# Designing a minibinder against a RidA family protein

A phenylalanine on a target helix offers its ring to the binder, close to one of two target strands available for backbone pairing. The target is a RidA family protein from Bacteroidota, and the starting design is a 72-residue minibinder.

Target sequence: MKSQLIQSIQNLEKVIKEAGYESKNIVRLNIYTTSSAEFFNCFNIFQNWITKHQIKQASTVLEITSLFETLKIELEATVVK

Starting design: MKVKSIEQFGEDRYIAEIEIDGRTYFLMYYLNEKELEEFFENPEKFHRRKDKEILEKAYEEYGDNVKTFKVN

A model of the two together, with the target as the first chain:
Amino acid sequence: MKSQLIQSIQNLEKVIKEAGYESKNIVRLNIYTTSSAEFFNCFNIFQNWITKHQIKQASTVLEITSLFETLKIELEATVVK
Amino acid sequence: MKVKSIEQFGEDRYIAEIEIDGRTYFLMYYLNEKELEEFFENPEKFHRRKDKEILEKAYEEYGDNVKTFKVN
């Protein structure tokens, strides 16, 4: 879970930046995970990222049965400019 | 909706563990004192209103500059 969370955050930052947006302007951020327990075991990584970018968003963590192949996490962000 | 727990971390951030139809969700909010009172009064109504308002206000203020990204 930890490495996938780090990679997903990096991927999210990349697509936001490439589209001409900034991570600080995320207003809604959903986390889809195969295991909420595993996500909260590495929650400090998520929280540190939120704090670093001063993101003030509403978030939902949703536990789902599966993602593609071995994926454990998916991030969905709504951003404004 | 059943609120199983709510925890504060930081001064204004809350994590609520809730159950809807046997499924568990975690909601993370930044709440002021008024919003916290509204959440405790009717958690389900507050959640539905809050989620809807965030998207509606975003489209109202930013129009076509609202964009959603989904990554893994």

That phenylalanine is the target's F43. Near it, binder strand 3 pairs with target S59 and V61. Binder strand 4 pairs with target L75, A77 and V79, while D51 on binder helix 2 forms a salt bridge with target R28.

All structures and outcomes here are predictions, with no affinity measurements behind them. Each trial changes the best design so far, called the current lead, and only changes predicted to improve it are carried forward.

## Helix 2 and the pairing strands

Trial 1 makes the change E53R on binder helix 2, where the glutamate has no lasting contact with the target. The predicted hold is neither tighter nor looser. Arginine finds no steady partner either, which probably explains why reversing the charge matters so little.

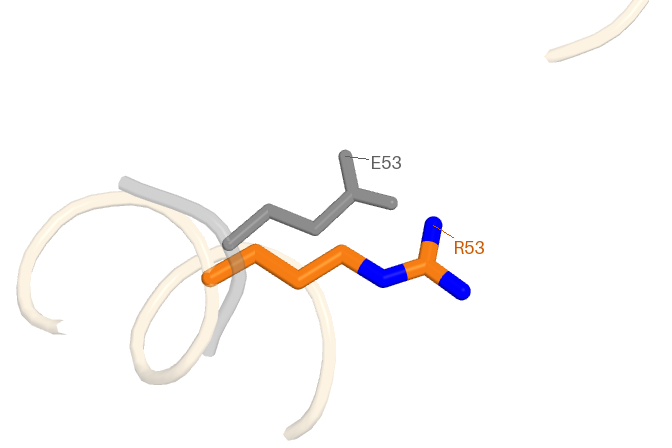
E53R, with the old side chain gray and the new one orange; target residues, blue in close-ups, are too distant to appear here. The close-ups each come from a single predicted structure, whose polar contacts are dashed; only those that persist from model to model count as bonds in the text.

Trial 2 tries N72Q at the binder's C-terminus. The asparagine hydrogen bonds to target E74, rests against it and L71, and makes backbone hydrogen bonds with target S8 and N11. No change in binding is predicted. Glutamine, the same amide on a longer arm, keeps everything except the N11 bond.

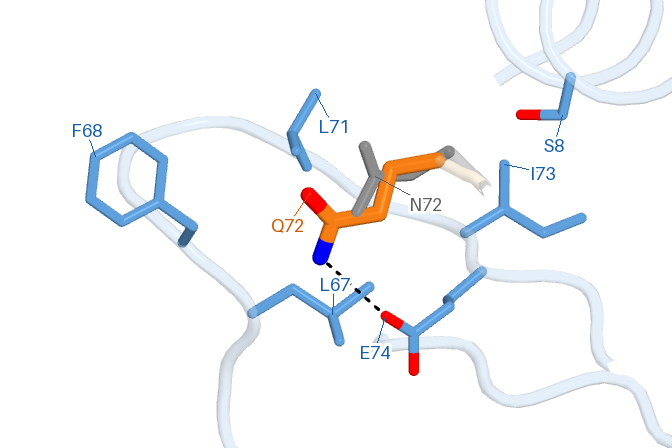
N72Q beside target S8, L71, I73 and E74.

Trial 3 puts M28V into strand 3, where methionine lies against target F43 and S59 and pairs with the S59 backbone. This leaves an equally good binder in the prediction. The shorter valine keeps the pairing but no longer reaches F43. Elsewhere, binder T24 gains a backbone bond with target E63, and binder N65 loses its packing against target K81.

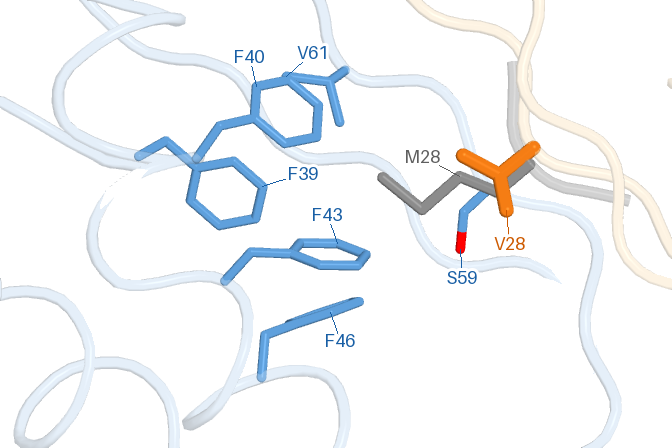
M28V among target F40, F43, S59 and V61.

Trial 4 replaces the same methionine, next to target F43 and S59, with leucine. M28L against the current lead is a predicted tie. Leucine preserves those contacts and adds target V61, so modest differences in hydrophobic reach seem unimportant here.

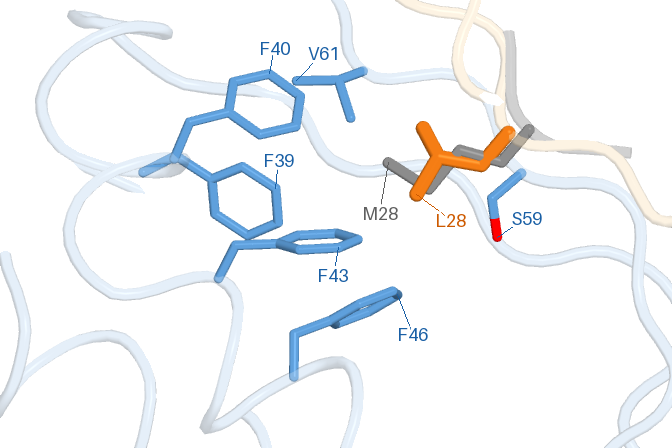
M28L among target F40, F43, S59 and V61.

Trial 5 makes V71T on strand 4, where valine meets target N11, L12 and V15 and pairs with the L75 backbone. The modelled hold stays about the same. Threonine has a similar shape and keeps these contacts. It adds a hydrogen bond to the target's S8 backbone while binder N72 loses its bond to S8, possibly an even exchange.

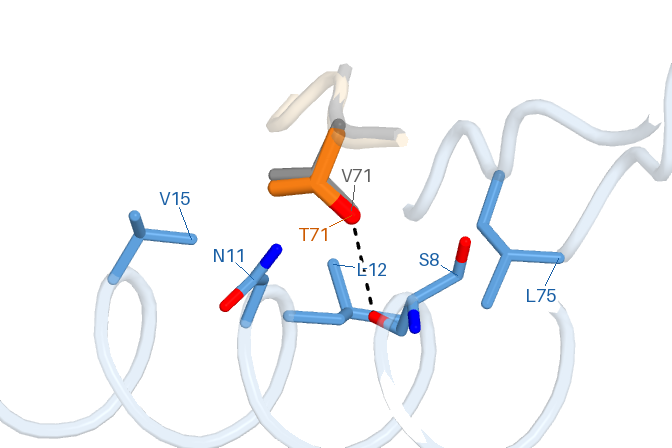
V71T with target S8, N11, L12, V15 and L75.

Trial 6 tries K67R, also on strand 4. Lysine leans on target Y21 and pairs with the V79 backbone. Computed binding is essentially unchanged. Arginine does both jobs, as might be expected of another long, positive side chain.

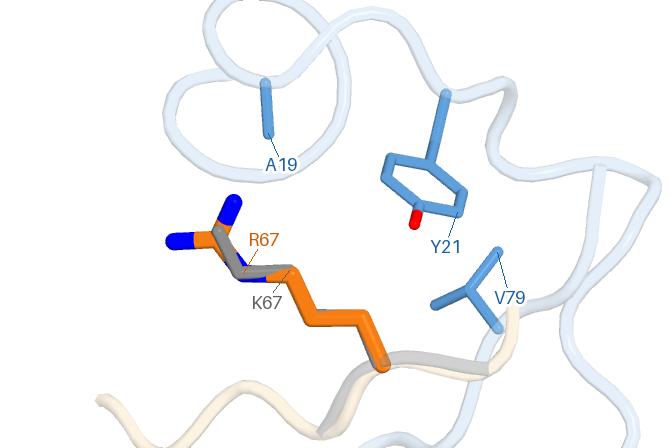
K67R near target A19, Y21 and V79.

## The loop near F43, strand 3 and the C-terminus

Trial 7 introduces F9N in a binder loop, where phenylalanine only grazes target F43 and Q47. The result is a stronger predicted binder, which becomes the current lead. Asparagine also just brushes those residues, and binder N72 loses its packing against target E74. A small polar residue may suit this loop better than a poorly buried ring, but the contacts do not explain the gain.

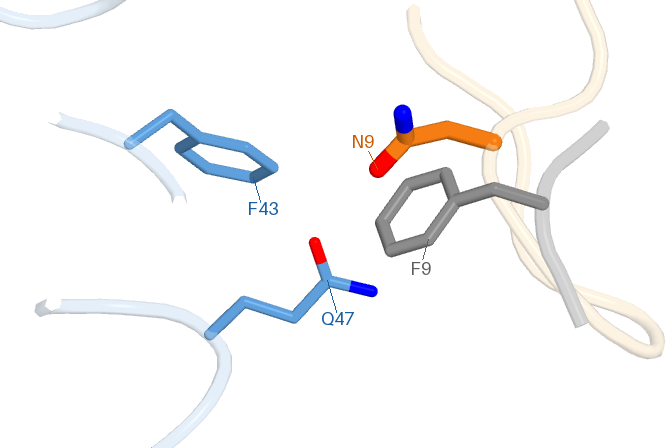
F9N beside target F43 and Q47.

Trial 8 repeats N72Q on this lead, where the asparagine contacts target S8, N11, L71 and E74. The computed comparison is a tie. Glutamine gives up the N11 bond and adds packing against E74, apparently to little net effect.

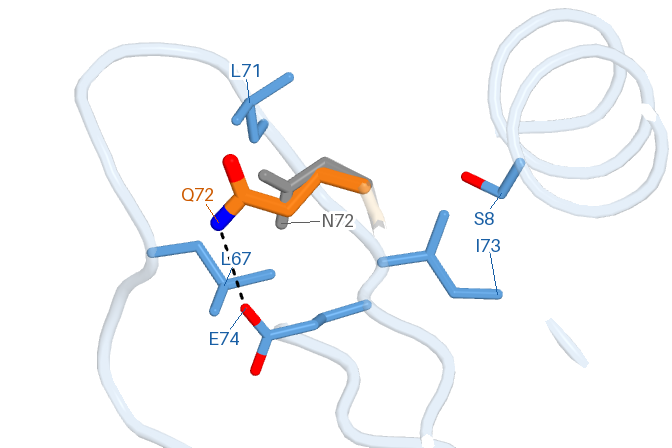
N72Q with target S8, L71, I73 and E74.

Trial 9 places L27P in strand 3, where leucine rests on target T60. The predicted hold is looser. Proline only skims target S59 and T60. Binder Y29 loses contact with target A58, and binder N65 loses its backbone bond with target K81, although binder R13, Y25 and M28 gain contacts. Proline restricts the backbone and lacks an amide hydrogen, so it may shift how the strand sits, unfavorably in this particular sequence.

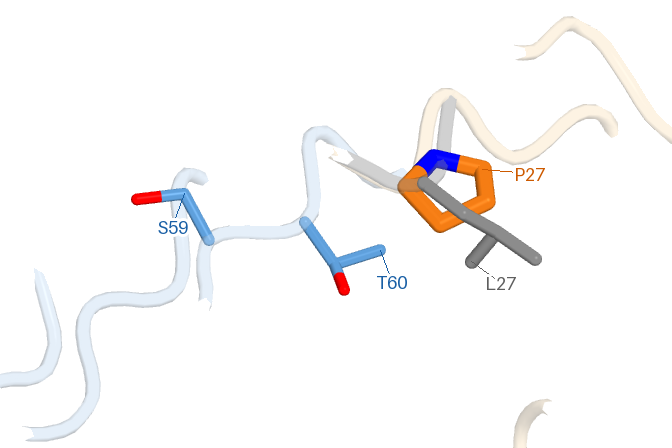
L27P next to target S59 and T60.

Trial 10 tries N72S, shortening the residue that meets target S8, N11, L71 and E74. Predicted binding shows no real change. Serine retains only the S8 bond and L71 contact, suggesting that the terminal bonds to N11 and E74 contribute little.

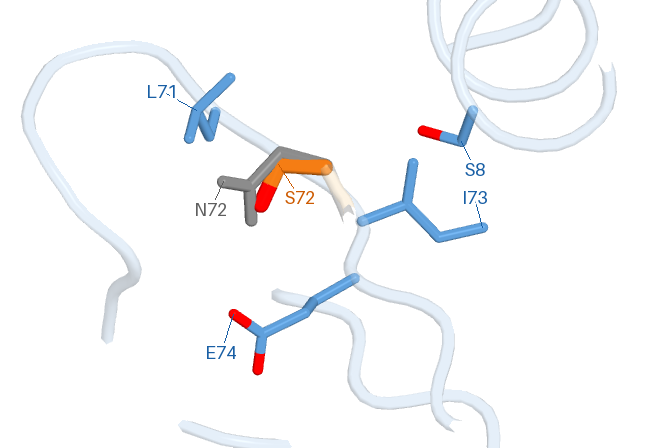
N72S near target S8, L71, I73 and E74.

## Across the binder's sheet and helix 2

Trial 11 combines R13M on strand 2 with Y59R on helix 2. The old arginine lightly touches target Q47, and the tyrosine has no stable target contact. The pair makes a stronger predicted binder, and both changes join the current lead. Methionine grazes target F43, while the new arginine finds no lasting partner. Elsewhere, binder D12 gains a salt bridge with target K56, and binder V66 settles against target V80. These indirect gains may help, but neither change can be credited alone.

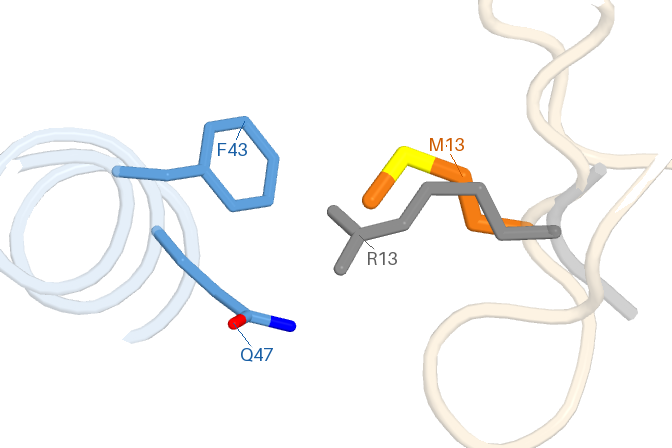
R13M beside target F43 and Q47.

Trial 12 pairs F69S with K70R on strand 4. Phenylalanine nestles among target V15, I16, A19 and V79, while lysine lies along target Y32, E74 and E76, forming a salt bridge with E74. The predicted advantage goes to the current lead by a large margin. Serine keeps the backbone pairing with target A77 but loses all the ring's hydrophobic contacts, whereas arginine preserves those of lysine. Uncovering that hydrophobic patch is the likelier cause, although the changes are not tested separately.

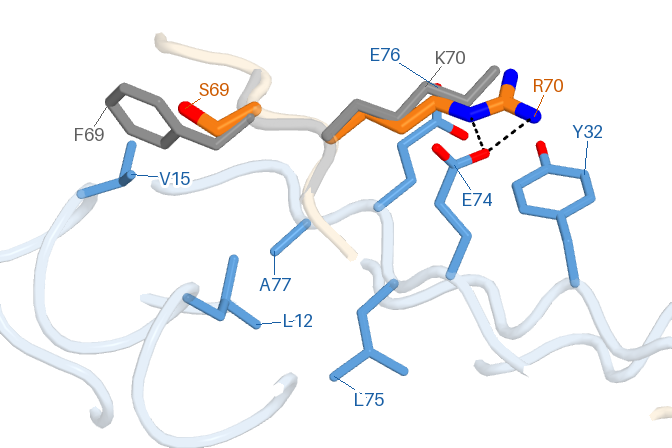
F69S and K70R with target V15, Y32, E74, E76 and A77.

Trial 13 returns to L27P, with the leucine now barely reaching target S59 and T60. The predicted hold is tighter, and proline enters the current lead. Its own contacts remain faint, but strand 1 engages the target: binder I6 meets target F43, and binder E7 and Q8 hydrogen bond with target Q47. Binder D12 loses its salt bridge, and binder I15 its contact with F43.

The change that lowers predicted binding in trial 9 thus raises it once R13M and Y59R are present. Proline plausibly alters how the binder sits, with a result that depends on the surrounding sequence.

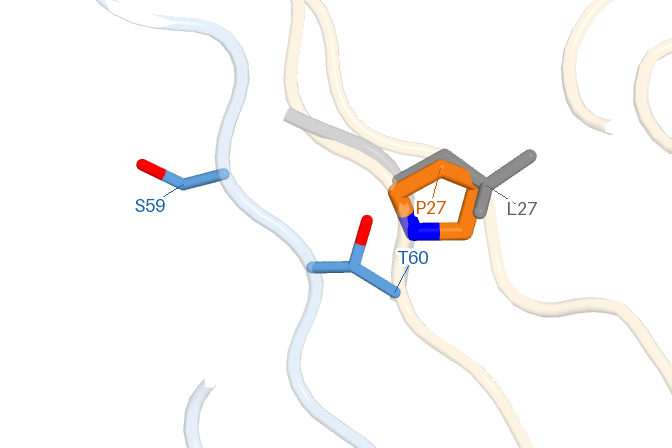
L27P next to target S59 and T60.

## The aromatic pair on strand 3

Trial 14 makes Y25A, removing a binder ring that covers target T60 and L62. Binding is predicted to stay level. Alanine still touches L62, and binder R23 gains a hydrogen bond to target T65. The ring appears dispensable.

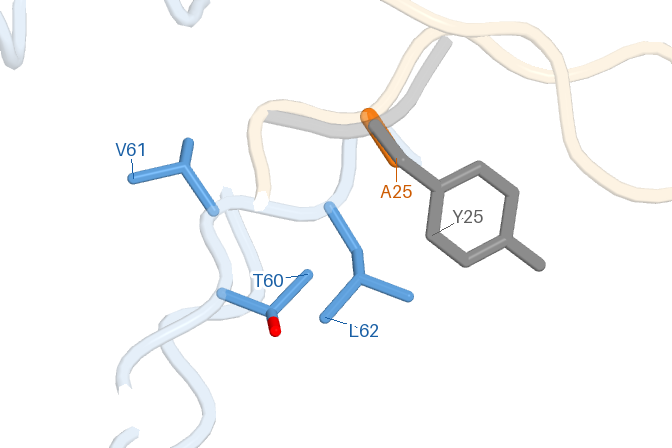
Y25A opposite target T60, V61 and L62.

Trial 15 combines Y25T, at that same position, with F26Q. The phenylalanine lies against target S36, F40 and V61 and pairs with the V61 backbone. The variant is expected to be an equally good binder. Threonine keeps the L62 contact, while glutamine retains the F40 contact and backbone pairing and hydrogen bonds to S36. Binder T24 also gains a bond to target E63, so polar contacts may offset the lost packing.

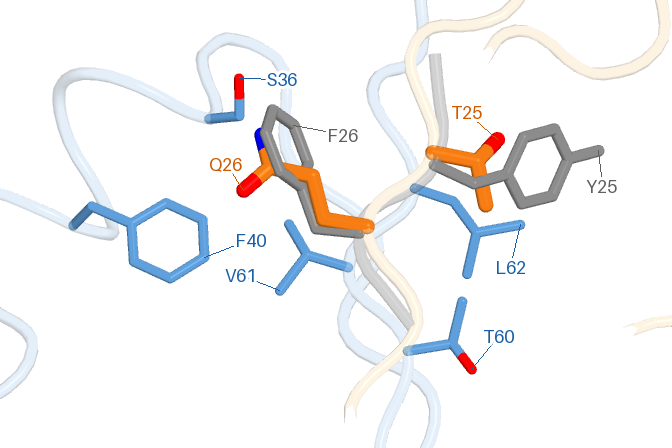
Y25T and F26Q with target S36, F40, T60, V61 and L62.

Trial 16 exchanges the two rings through Y25F, over target T60 and L62, and F26Y, over target S36, F40 and V61. The prediction favors the current lead. Both positions keep their partners, but binder I15 loses contact with target F40. The added hydroxyl at position 26 might crowd that region in a way flexible glutamine does not, though neither change is isolated.

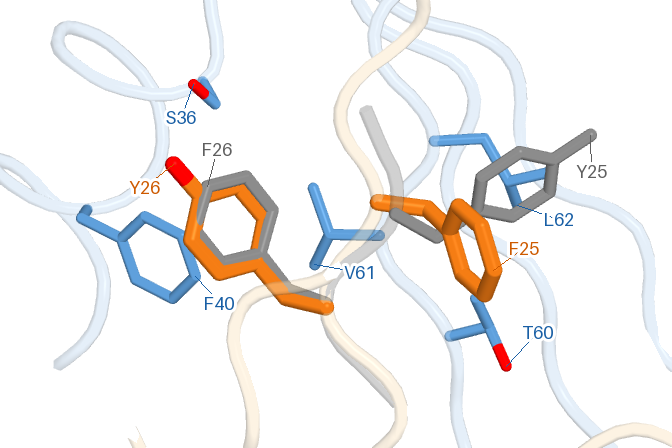
Y25F and F26Y with target S36, F40, T60, V61 and L62.

## Contacts with the target's helices

Trial 17 tries V71S, shrinking the binder valine that meets target N11, L12 and V15. The modelled hold is neither tighter nor looser. Serine sits against target S8 and L75 and makes hydrogen bonds with N11 and L75. Binder K70 loses its salt bridge with target E74, and binder N72 its S8 bond. As with threonine, the backbone pairing survives, and it may matter more than the side chain.

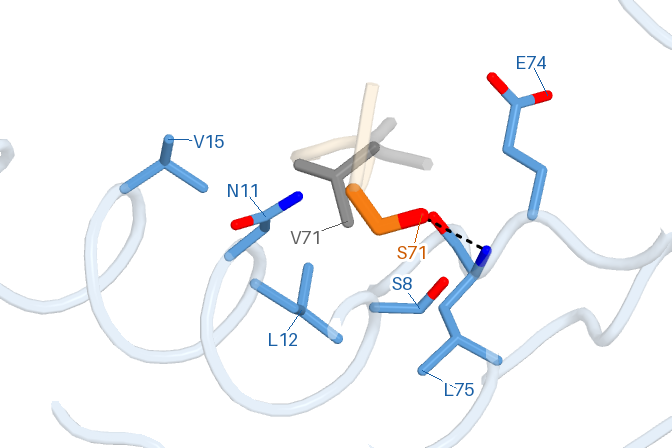
V71S among target S8, N11, L12, V15, E74 and L75.

Trial 18 makes N9E in the binder loop. In the current lead, this asparagine hydrogen bonds to target T51 and the backbone of target I55. Predicted binding falls sharply. Glutamate makes no steady contact, and neighboring binder E7 and Q8 lose hydrogen bonds with target Q47. Unlike an amide, a carboxylate cannot donate a hydrogen bond, and its charge is costly to bury, which may dislodge the whole segment.

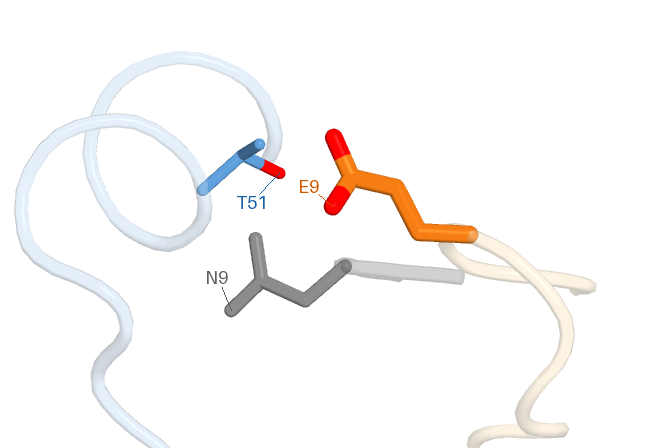
N9E near target T51, with the old binder laid onto the new pose.

Trial 19 applies N72Q where asparagine now bonds to target S8 and E74 and touches L71. This leaves an equally good predicted binder. Glutamine keeps all three partners and adds packing against E74, again suggesting a tolerant terminus.

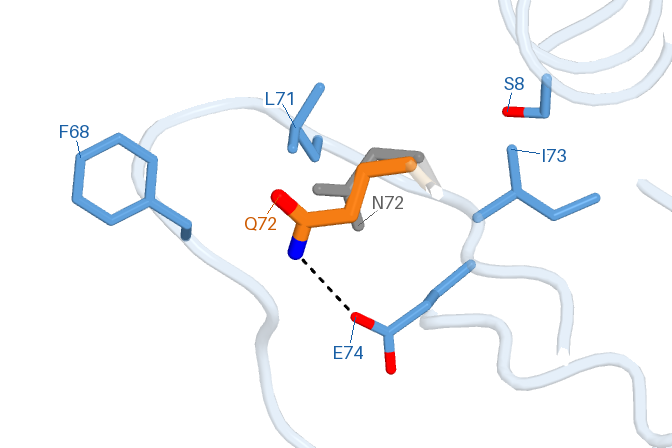
N72Q beside target S8, F68, L71, I73 and E74.

## The whole interface

The best design carries F9N, R13M, L27P and Y59R. It is predicted to bind far better than the starting design, and its interface is modelled with confidence.

Final design: MKVKSIEQNGEDMYIAEIEIDGRTYFPMYYLNEKELEEFFENPEKFHRRKDKEILEKAREEYGDNVKTFKVN

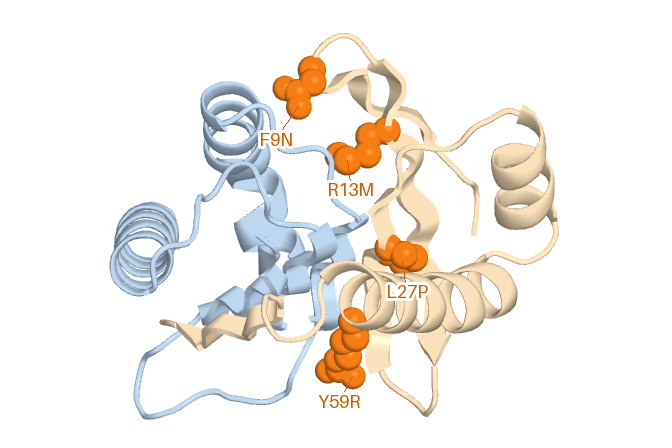
The final complex, with the target pale blue, the binder pale orange and side chains that differ from the start as orange spheres.

The predictions favor a binder that pairs with both target strands, along S59 to E63 and L75 to V79. They point to a large hydrophobic residue at binder position 69, covering target V15, I16, A19 and V79, although that evidence comes from a double change. The salt bridge from binder D51 to target R28 persists but is untested.

Near target F43, Q47 and T51, the favored arrangement has hydrophobic I6 and the neutral amides Q8 and N9 on the binder. Proline at position 27 is favored only in the design already carrying M13 and R59. Other binder positions allow more freedom: 25 and 71 accept smaller residues, 28 accepts valine or leucine, 53 and 67 accept arginine, and 72 accepts glutamine or serine.

The predictions argue against glutamate at position 9, against F69S with K70R, and against exchanging the rings at positions 25 and 26.